Designing a minibinder for a tRNA methyltransferase

The binder covers a patch of helices and loops on the tRNA (guanine-N(7)-)-methyltransferase of Myxococcus xanthus, where aromatic and aliphatic side chains lie among charged ones. All structures and binding effects described here are computed, not measured.

Target sequence: MSRPRLLPEPVGLKFVTQETPPDWDAEFGFSGPLELEIGSGAGGHALEYCRRHPEVRFVAFEWRKKYARDTQDRADKAGLRNLRVIESDARFIVPRIFAPDSLAAIHLQFPDPWWKRSHAKRAVIQPAFAELLYGKLAPGGLFDMRTDVQDRGVTMLAILESVGFKNPLGSGVFHPYDPEEVPSTRERRYLASGEPVYRARLLKPA

Starting binder sequence: MEKELRQIMLDIEIIEDLLAELKEIIKEMKDEDEQKEFREFYRVVKEWLERLKRRARRLKRALR

Folding the sequences together gives this model.
């Protein structure tokens, strides 16, 4: 049994040499808002979000092979046509696969660094990548973030605001829990245990 | 064109940082086959980085 492949394997190597963004209309087979998720984890957010928003073309990154493949397999079995999970580090791939001003939203869900032995660049959000993501987001687009590490959340907000994102609640202010939002698998666990989750919804000005 | 140039300059910076970290990770790898695979990945990305730098220089001249 084969399933559609959005991108050939090995995905990381092929995307590094790609010189233009994919034709996303052709890859998905329909048009609609294009959205990015960095760190899809076990797929809880990506799968439910795509179920609720069938018009959205959703591209998710997860570097851990097992989780990425399981999430895509579950999407395929559920008949979801609007989710593509890319088994790679977003920082190598995102710069070359999205045109400027082309993303309607970016979702950053509990980012985990995969290069734990190198301590110099643990955080996914650094000034250059934040500004690159800002450029990929359409005017009026949403940057939605969640983390379980307070210091990382504070640093991420500061970096994101410094490159031009606006926080409707005020500079440096975390968004309160909203039960209407789709939770990730990790977020559901933290809600059940009472552990804090630091949330922000930032906007690229129109 | 100015947006495109800025995005390319950011891509260059991101790749340079990632390659520097990847180089250190490769030195620490124990599995020889995995290490060889990542060295090849490093080489491919570095060649692409040089093409990006040439594109950036061309765009800078066009925007003078």
């Amino acid at each position: 049994m084969s399933r559609p492949r959005l991108l050939p394997e090995p995905v990381g190597l092929k995307f590094v040499t790609q010189e233009t963004p994919p034709d996303w209309d052709a890859e998905f087979g329909f048009s609609g808002p294009l959205e990015l998720e960095i760190g899809s984890g076990a797929g809880g957010h990506a799968l439910e979000y795509c179920r609720r928003h069938p018009e959205v073309r959703f591209v998710a990154f997860e570097w851990r092979k097992k989780y990425a493949r399981d999430t895509q397999d579950r999407a395929d079995k559920a008949g979801l046509r609007n989710l593509r999970v890319i088994e790679s580090d977003a920082r190598f791939i995102v710069p070359r696969i999205f045109a400027p001003d082309s993303l309607a939203a970016i979702h950053l869900q509990f980012p985990d660094p995969w290069w734990k032995r190198s301590h110099a660049k643990r955080a996914v959000i650094q000034p250059a990548f934040a500004e690159l993501l800002y450029g990929k987001l359409a005017p009026g687009g949403l940057f939605d973030m969640r983390t379980d590490v307070q210091d990382r959340g504070v640093t991420m907000l500061a970096i994101l605001e410094s490159v031009g994102f606006k926080n409707p609640l005020g500079s440096g202010v975390f968004h309160p829990y909203d039960p209407e939002e789709v939770p990730s698998t990790r977020e559901r666990r933290y809600l059940a245990s009472g552990e804090p989750v630091y949330r922000a919804r930032l906007l690229k000005p129109a | 064109m100015e947006k495109e140039l800025r995005q390319i300059m950011l891509d260059i910076e991101i790749i340079e940082d990632l390659l520097a970290e990847l180089k250190e990770i490769i030195k620490e790898m124990k599995d020889e086959d995995e290490q060889k695979e990542f060295r090849e990945f490093y080489r491919v990305v570095k060649e692409w980085l040089e093409r990006l730098k040439r594109r950036a220089r061309r765009l800078k001249r066009a925007l003078r």

The 64-residue binder has two helices joined by a loop. Each mutant is compared with the baseline, the best design so far, and its mutations are discarded unless it becomes the new baseline. Residues belong to the binder unless marked as the target's.

1. Problem: What happens with valine in place of Asp11 in helix 1 and glutamate in place of Trp48 in helix 2? Solution: Predicted affinity rises. Val11 keeps the contact with target Pro95, while the salt bridge to target Arg96 passes from Asp11 to Glu48. Trp48's contacts with target Val16 and Thr17 disappear, and the binder shifts, bringing Ile15 against target Phe92 and pairing Glu21 with target Arg91. Neither mutation can be credited alone. This mutant becomes the baseline.

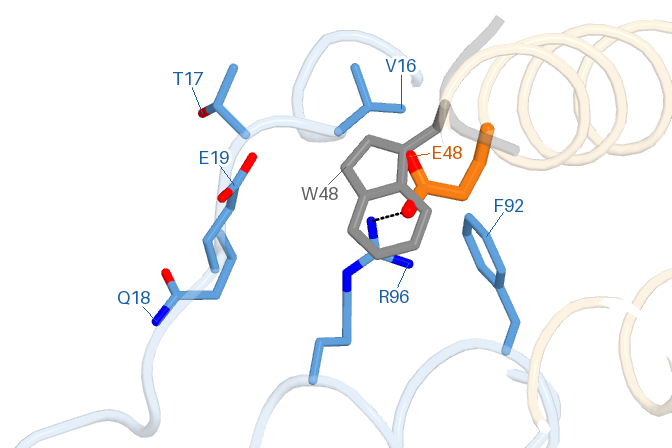
Glutamate (orange) in place of Trp48 (gray), with target residues including Val16, Phe92 and Arg96 in blue. Only one of the repeated predictions is pictured each time, with dashes for its possible hydrogen bonds; some don't hold up in repeat predictions, and the text doesn't count them.

2. Problem: What follows from aspartate in place of Ile14 and phenylalanine in place of Ile15, both in helix 1, plus aspartate in place of Glu48? Solution: A large predicted loss, with no reliable pose. Ile14 lies among target Arg91, Ala128, Phe129 and Leu132. Burying a charge in that mostly nonpolar pocket is a plausible cause, though the other mutations may contribute.

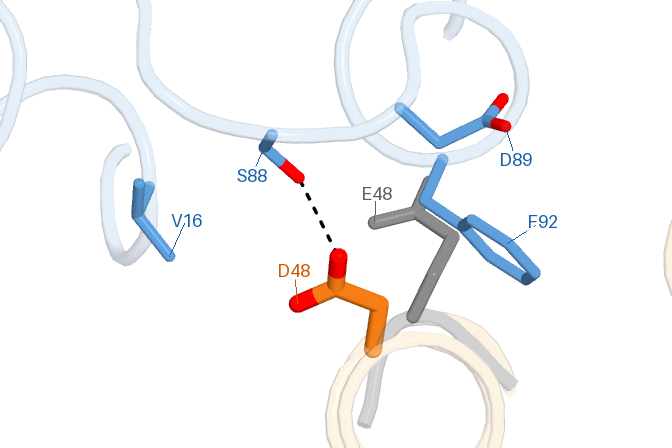
Aspartate in place of Glu48 near target Asp89 and Phe92, with the old binder overlaid on the new pose.

3. Problem: How does the binder fare with threonine in place of Asp17 in helix 1, and phenylalanine in place of Glu48 and aspartate in place of Leu49 in helix 2? Solution: Computed binding goes up. Positions 17 and 48 give up salt bridges to target Arg122 and Arg96, respectively, but Phe48 rests against target Phe92 and Arg96. An aromatic ring may suit their flat faces better than a carboxylate does. Position 49 has no lasting target contact either way. This mutant is now the baseline.

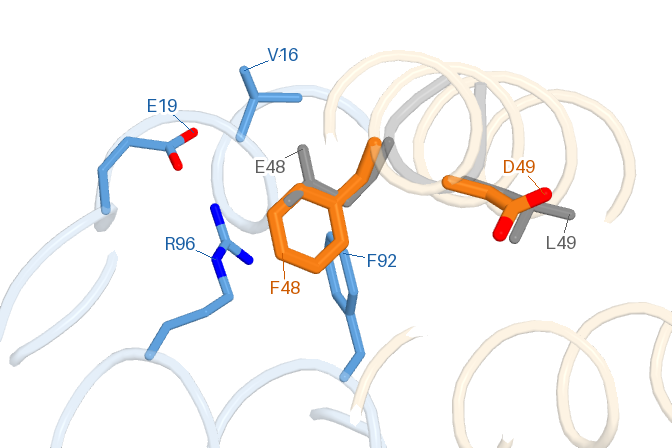
Phenylalanine in place of Glu48 and aspartate in place of Leu49, with target Phe92 and Arg96.

4. Problem: What about aspartate in place of Glu21 in helix 1, glutamate in place of Met29 in the loop and methionine in place of Phe41 in helix 2? Solution: The set is predicted to be neutral. Asp21 keeps the salt bridge to target Arg91 and adds one to target Arg122, while Met41 loses the ring's packing against target Phe92. These effects may cancel.

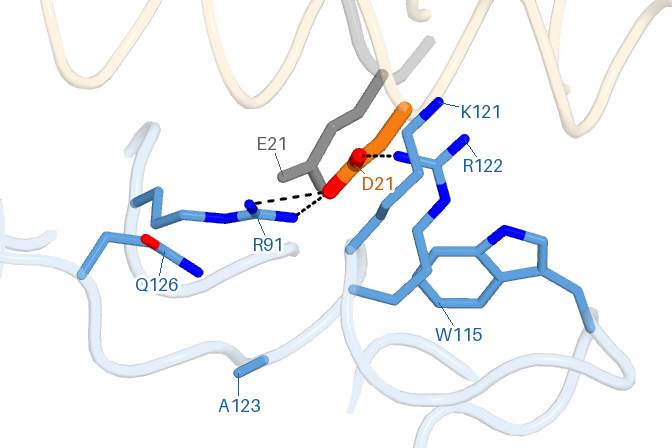
Aspartate in place of Glu21, with target Arg91, Trp115 and Arg122.

5. Problem: What comes of tyrosine in place of Ile14, glutamine in place of Met29 and tryptophan in place of Phe48? Solution: Predicted affinity falls. Tyr14 adds a hydrogen bond to the backbone of target Arg91, and Trp48 reaches target Pro95, but the binder shifts and Ile15 and Leu18 leave target Phe92. The larger rings may gain their contacts at their neighbors' expense.

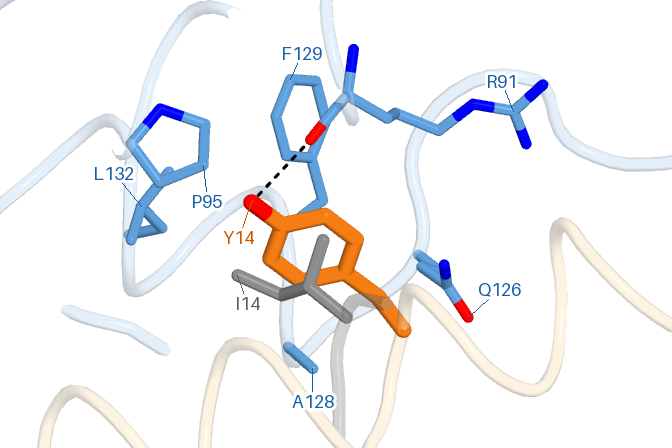
Tyrosine in place of Ile14, with target Arg91, Phe129 and Leu132.

6. Problem: What is the effect of isoleucine in place of Leu10 in helix 1 and methionine in place of Phe41? Solution: The pair is expected to hurt. Ile10, branched nearer the backbone, still meets target Ala128 and Glu131 but misses target Leu132. Met41 trades target Asp89 and Phe92 for target Phe15 and Trp63. Poorer packing at either site could be responsible.

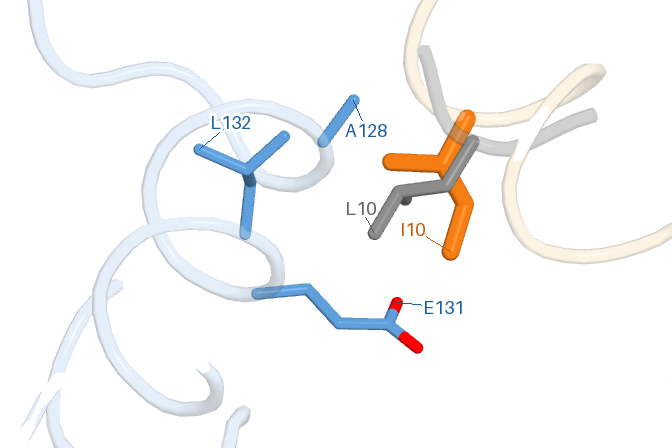
Isoleucine in place of Leu10, with target Ala128, Glu131 and Leu132.

7. Problem: What happens with tyrosine in place of Leu10, serine in place of Ile25 in helix 1 and glutamate in place of Lys30 in the loop? Solution: Computed binding goes down sharply, and the binder's placement becomes uncertain. Tyrosine may be too bulky for Leu10's site, and small, polar serine is probably a poor substitute for Ile25 against target Trp115.

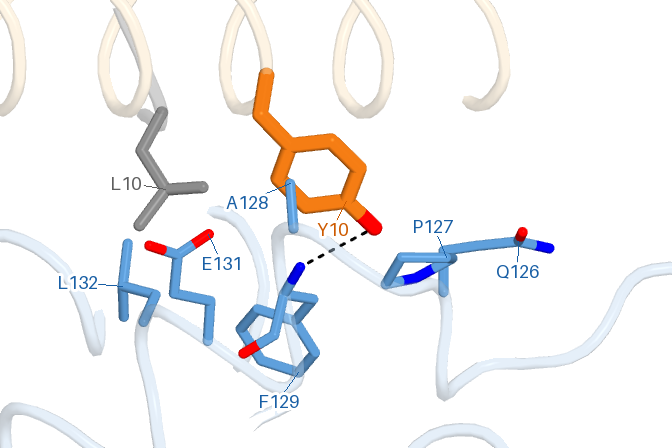
Tyrosine in place of Leu10, with target Ala128, Phe129 and Leu132.

8. Problem: How about lysine in place of Ile14, with tyrosine in place of Glu34 in helix 2? Solution: They are predicted to be strongly deleterious, leaving no dependable pose. Glu34 has no stable target contact in the baseline, so suspicion falls on putting a charge, this time positive, into Ile14's pocket.

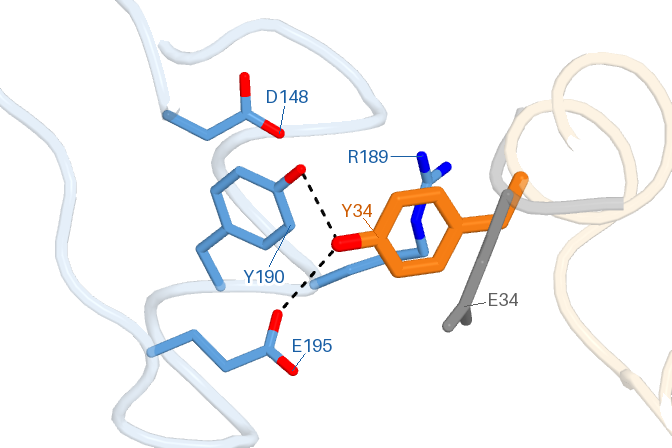
Tyrosine in place of Glu34 near target Arg189 and Tyr190, with the old binder overlaid on the new pose.

9. Problem: What results from isoleucine in place of Leu10, aspartate in place of Glu21 and methionine in place of Phe41? Solution: Predicted affinity holds about steady. Ile10 and Met41 again lose target Leu132 and Phe92, respectively. Only Asp21 distinguishes this from mutant 6, so its salt bridges to both target Arg91 and Arg122 may compensate.

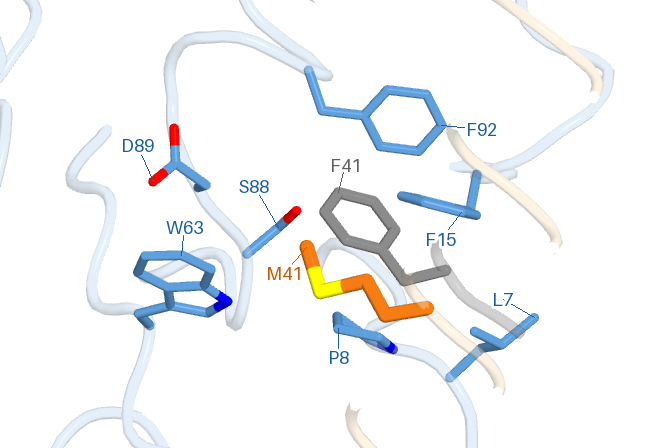
Methionine in place of Phe41, with target Pro8, Trp63 and Phe92.

10. Problem: What do methionine in place of Gln7 in helix 1 and aspartate in place of Glu21 do? Solution: Computed binding is essentially unchanged. Either side chain at position 7 only grazes target Leu132. Asp21 again pairs with both target arginines, so an extra salt bridge does not guarantee a predicted gain.

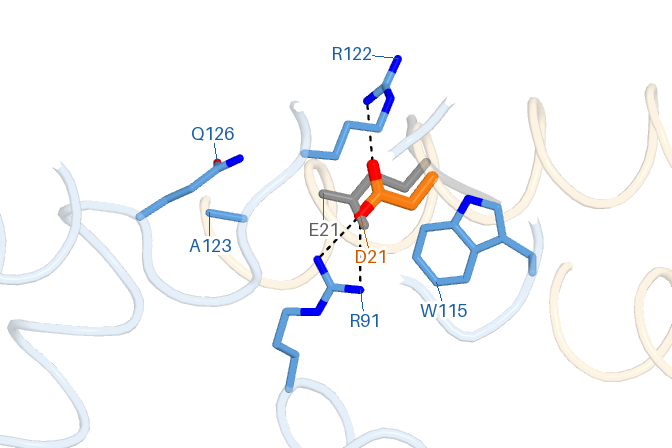
Aspartate in place of Glu21, with target Arg91, Arg122 and Gln126.

11. Problem: What follows from isoleucine in place of Glu24 in helix 1, with methionine in place of Phe41 and alanine in place of Val44 in helix 2? Solution: Predicted affinity falls steeply, and no trustworthy pose emerges. In the baseline, Glu24 merely brushes target Arg122, whereas Phe41 and Val44 both press against target Phe92. Trimming both may remove too much of helix 2's support.

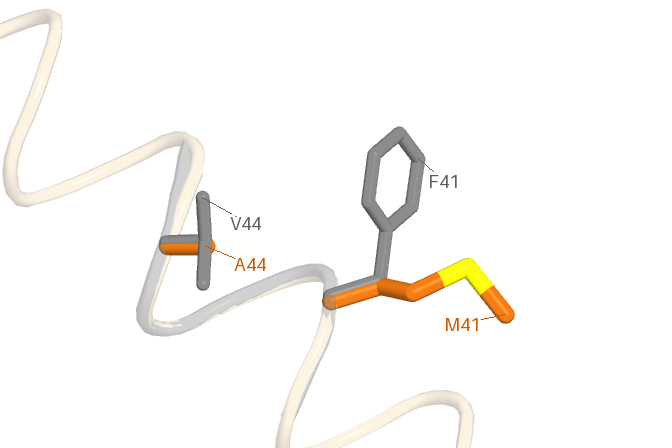
Methionine in place of Phe41 and alanine in place of Val44, with the old binder overlaid on the new pose.

12. Problem: How does helix 1 respond to glutamine in place of Ile14, tyrosine in place of Ile15 and lysine in place of Leu18? Solution: The combination is expected to hurt badly, and the binder cannot be placed with confidence. Polar side chains probably disrupt Ile14's pocket and Leu18's packing against target Asp89, Arg91 and Phe92. Tyrosine's share cannot be separated out.

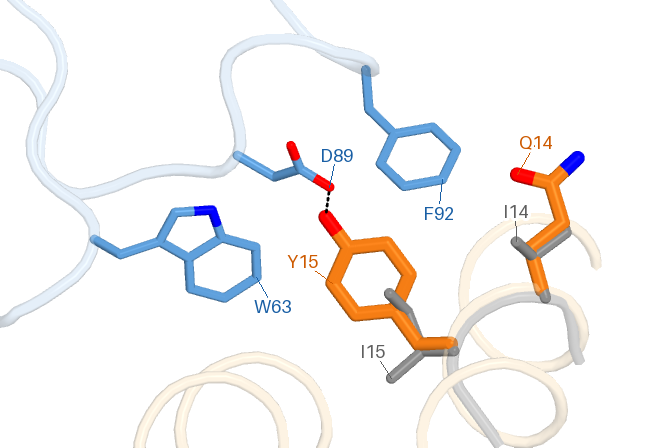
Glutamine in place of Ile14 and tyrosine in place of Ile15 near target Trp63, Asp89 and Phe92, with the old binder overlaid on the new pose.

13. Problem: What comes of isoleucine in place of Glu24, glutamate in place of Lys30 and alanine in place of Val44? Solution: No clear predicted change. Ile24 finds target His119, and position 44 exchanges target Phe92 for target Val16. Mutant 11 shares both mutations, which suggests that they are tolerated while Phe41 remains, although Glu30, away from the interface, also differs.

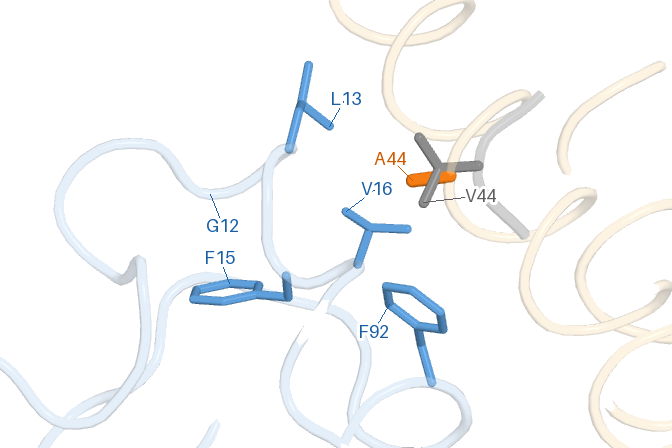
Alanine in place of Val44, with target Leu13, Val16 and Phe92.

14. Problem: What about tyrosine in place of Ile15, phenylalanine in place of Met29 and, in helix 2, valine in place of Phe38? Solution: Together they are predicted to be beneficial. Tyr15 keeps the packing against target Phe92 and adds hydrogen bonds to that residue's backbone and to target Arg96. Met29 has no lasting target contact, but Phe29 lies against target Trp114 and Trp115. Position 38 moves from target Trp63 to target Trp114, which Leu22 now also touches. Both the hydroxyl and the new nonpolar cluster may contribute. This mutant becomes the baseline.

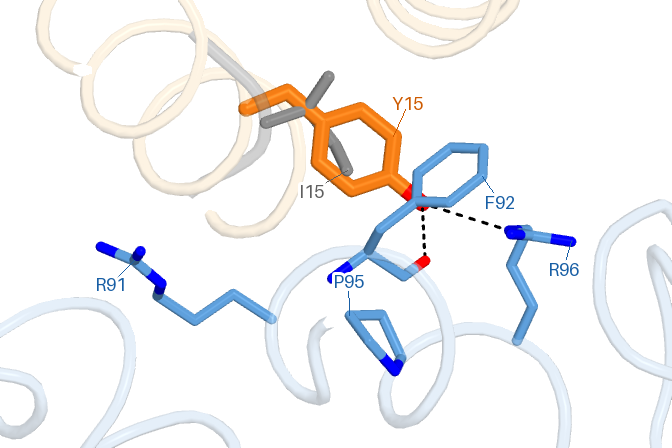
Tyrosine in place of Ile15, with target Phe92, Pro95 and Arg96.

15. Problem: What happens with isoleucine in place of Glu24, alanine in place of Ile25 and, in helix 2, histidine in place of Glu37? Solution: Computed binding stays about level. Position 24 loses its salt bridge to target Arg122, but Glu21 picks one up. Ala25 still touches target Trp114 and Trp115, and His37 swaps a salt bridge with target Lys65 for a hydrogen bond to target Arg5. The exchanges appear to balance.

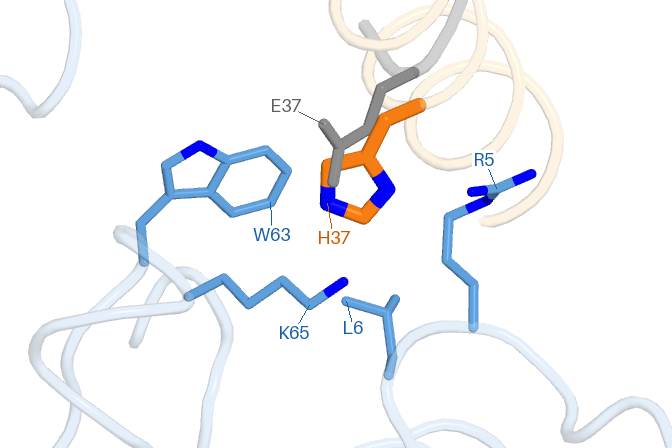
Histidine in place of Glu37, with target Arg5, Trp63 and Lys65.

The best design is mutant 14, a large predicted gain over the start, with a confidently modelled interface. It carries Val11, Tyr15, Thr17, Phe29, Val38, Phe48 and Asp49.

Final binder sequence: MEKELRQIMLVIEIYETLLAELKEIIKEFKDEDEQKEVREFYRVVKEFDERLKRRARRLKRALR

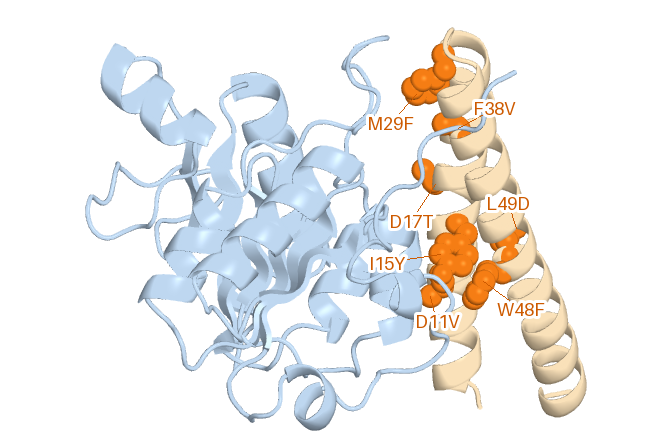
The final complex, with the target pale blue, the binder pale orange and side chains that differ from the start as orange spheres.

The predictions favor nonpolar packing on three parts of this target. Around target Ala128 and Leu132, they prefer the medium-sized aliphatic Leu10 and Ile14. Around target Phe92, they favor Tyr15, Leu18, Phe41, Val44, Val45 and Phe48, with Tyr15 and Phe48 also engaging target Arg96. At target Trp114 and Trp115, they favor cover from Leu22, Ile25, Phe29 and Val38. Either acidic residue at position 21 suits target Arg91, while the salt bridges at positions 24 and 37 seem replaceable.

Because every mutant combines mutations, the cautions are inferences: avoid charged, polar or bulky side chains at position 14, a large ring at 10, polar replacements at 18 or 25, and trimming positions 41 and 44 together.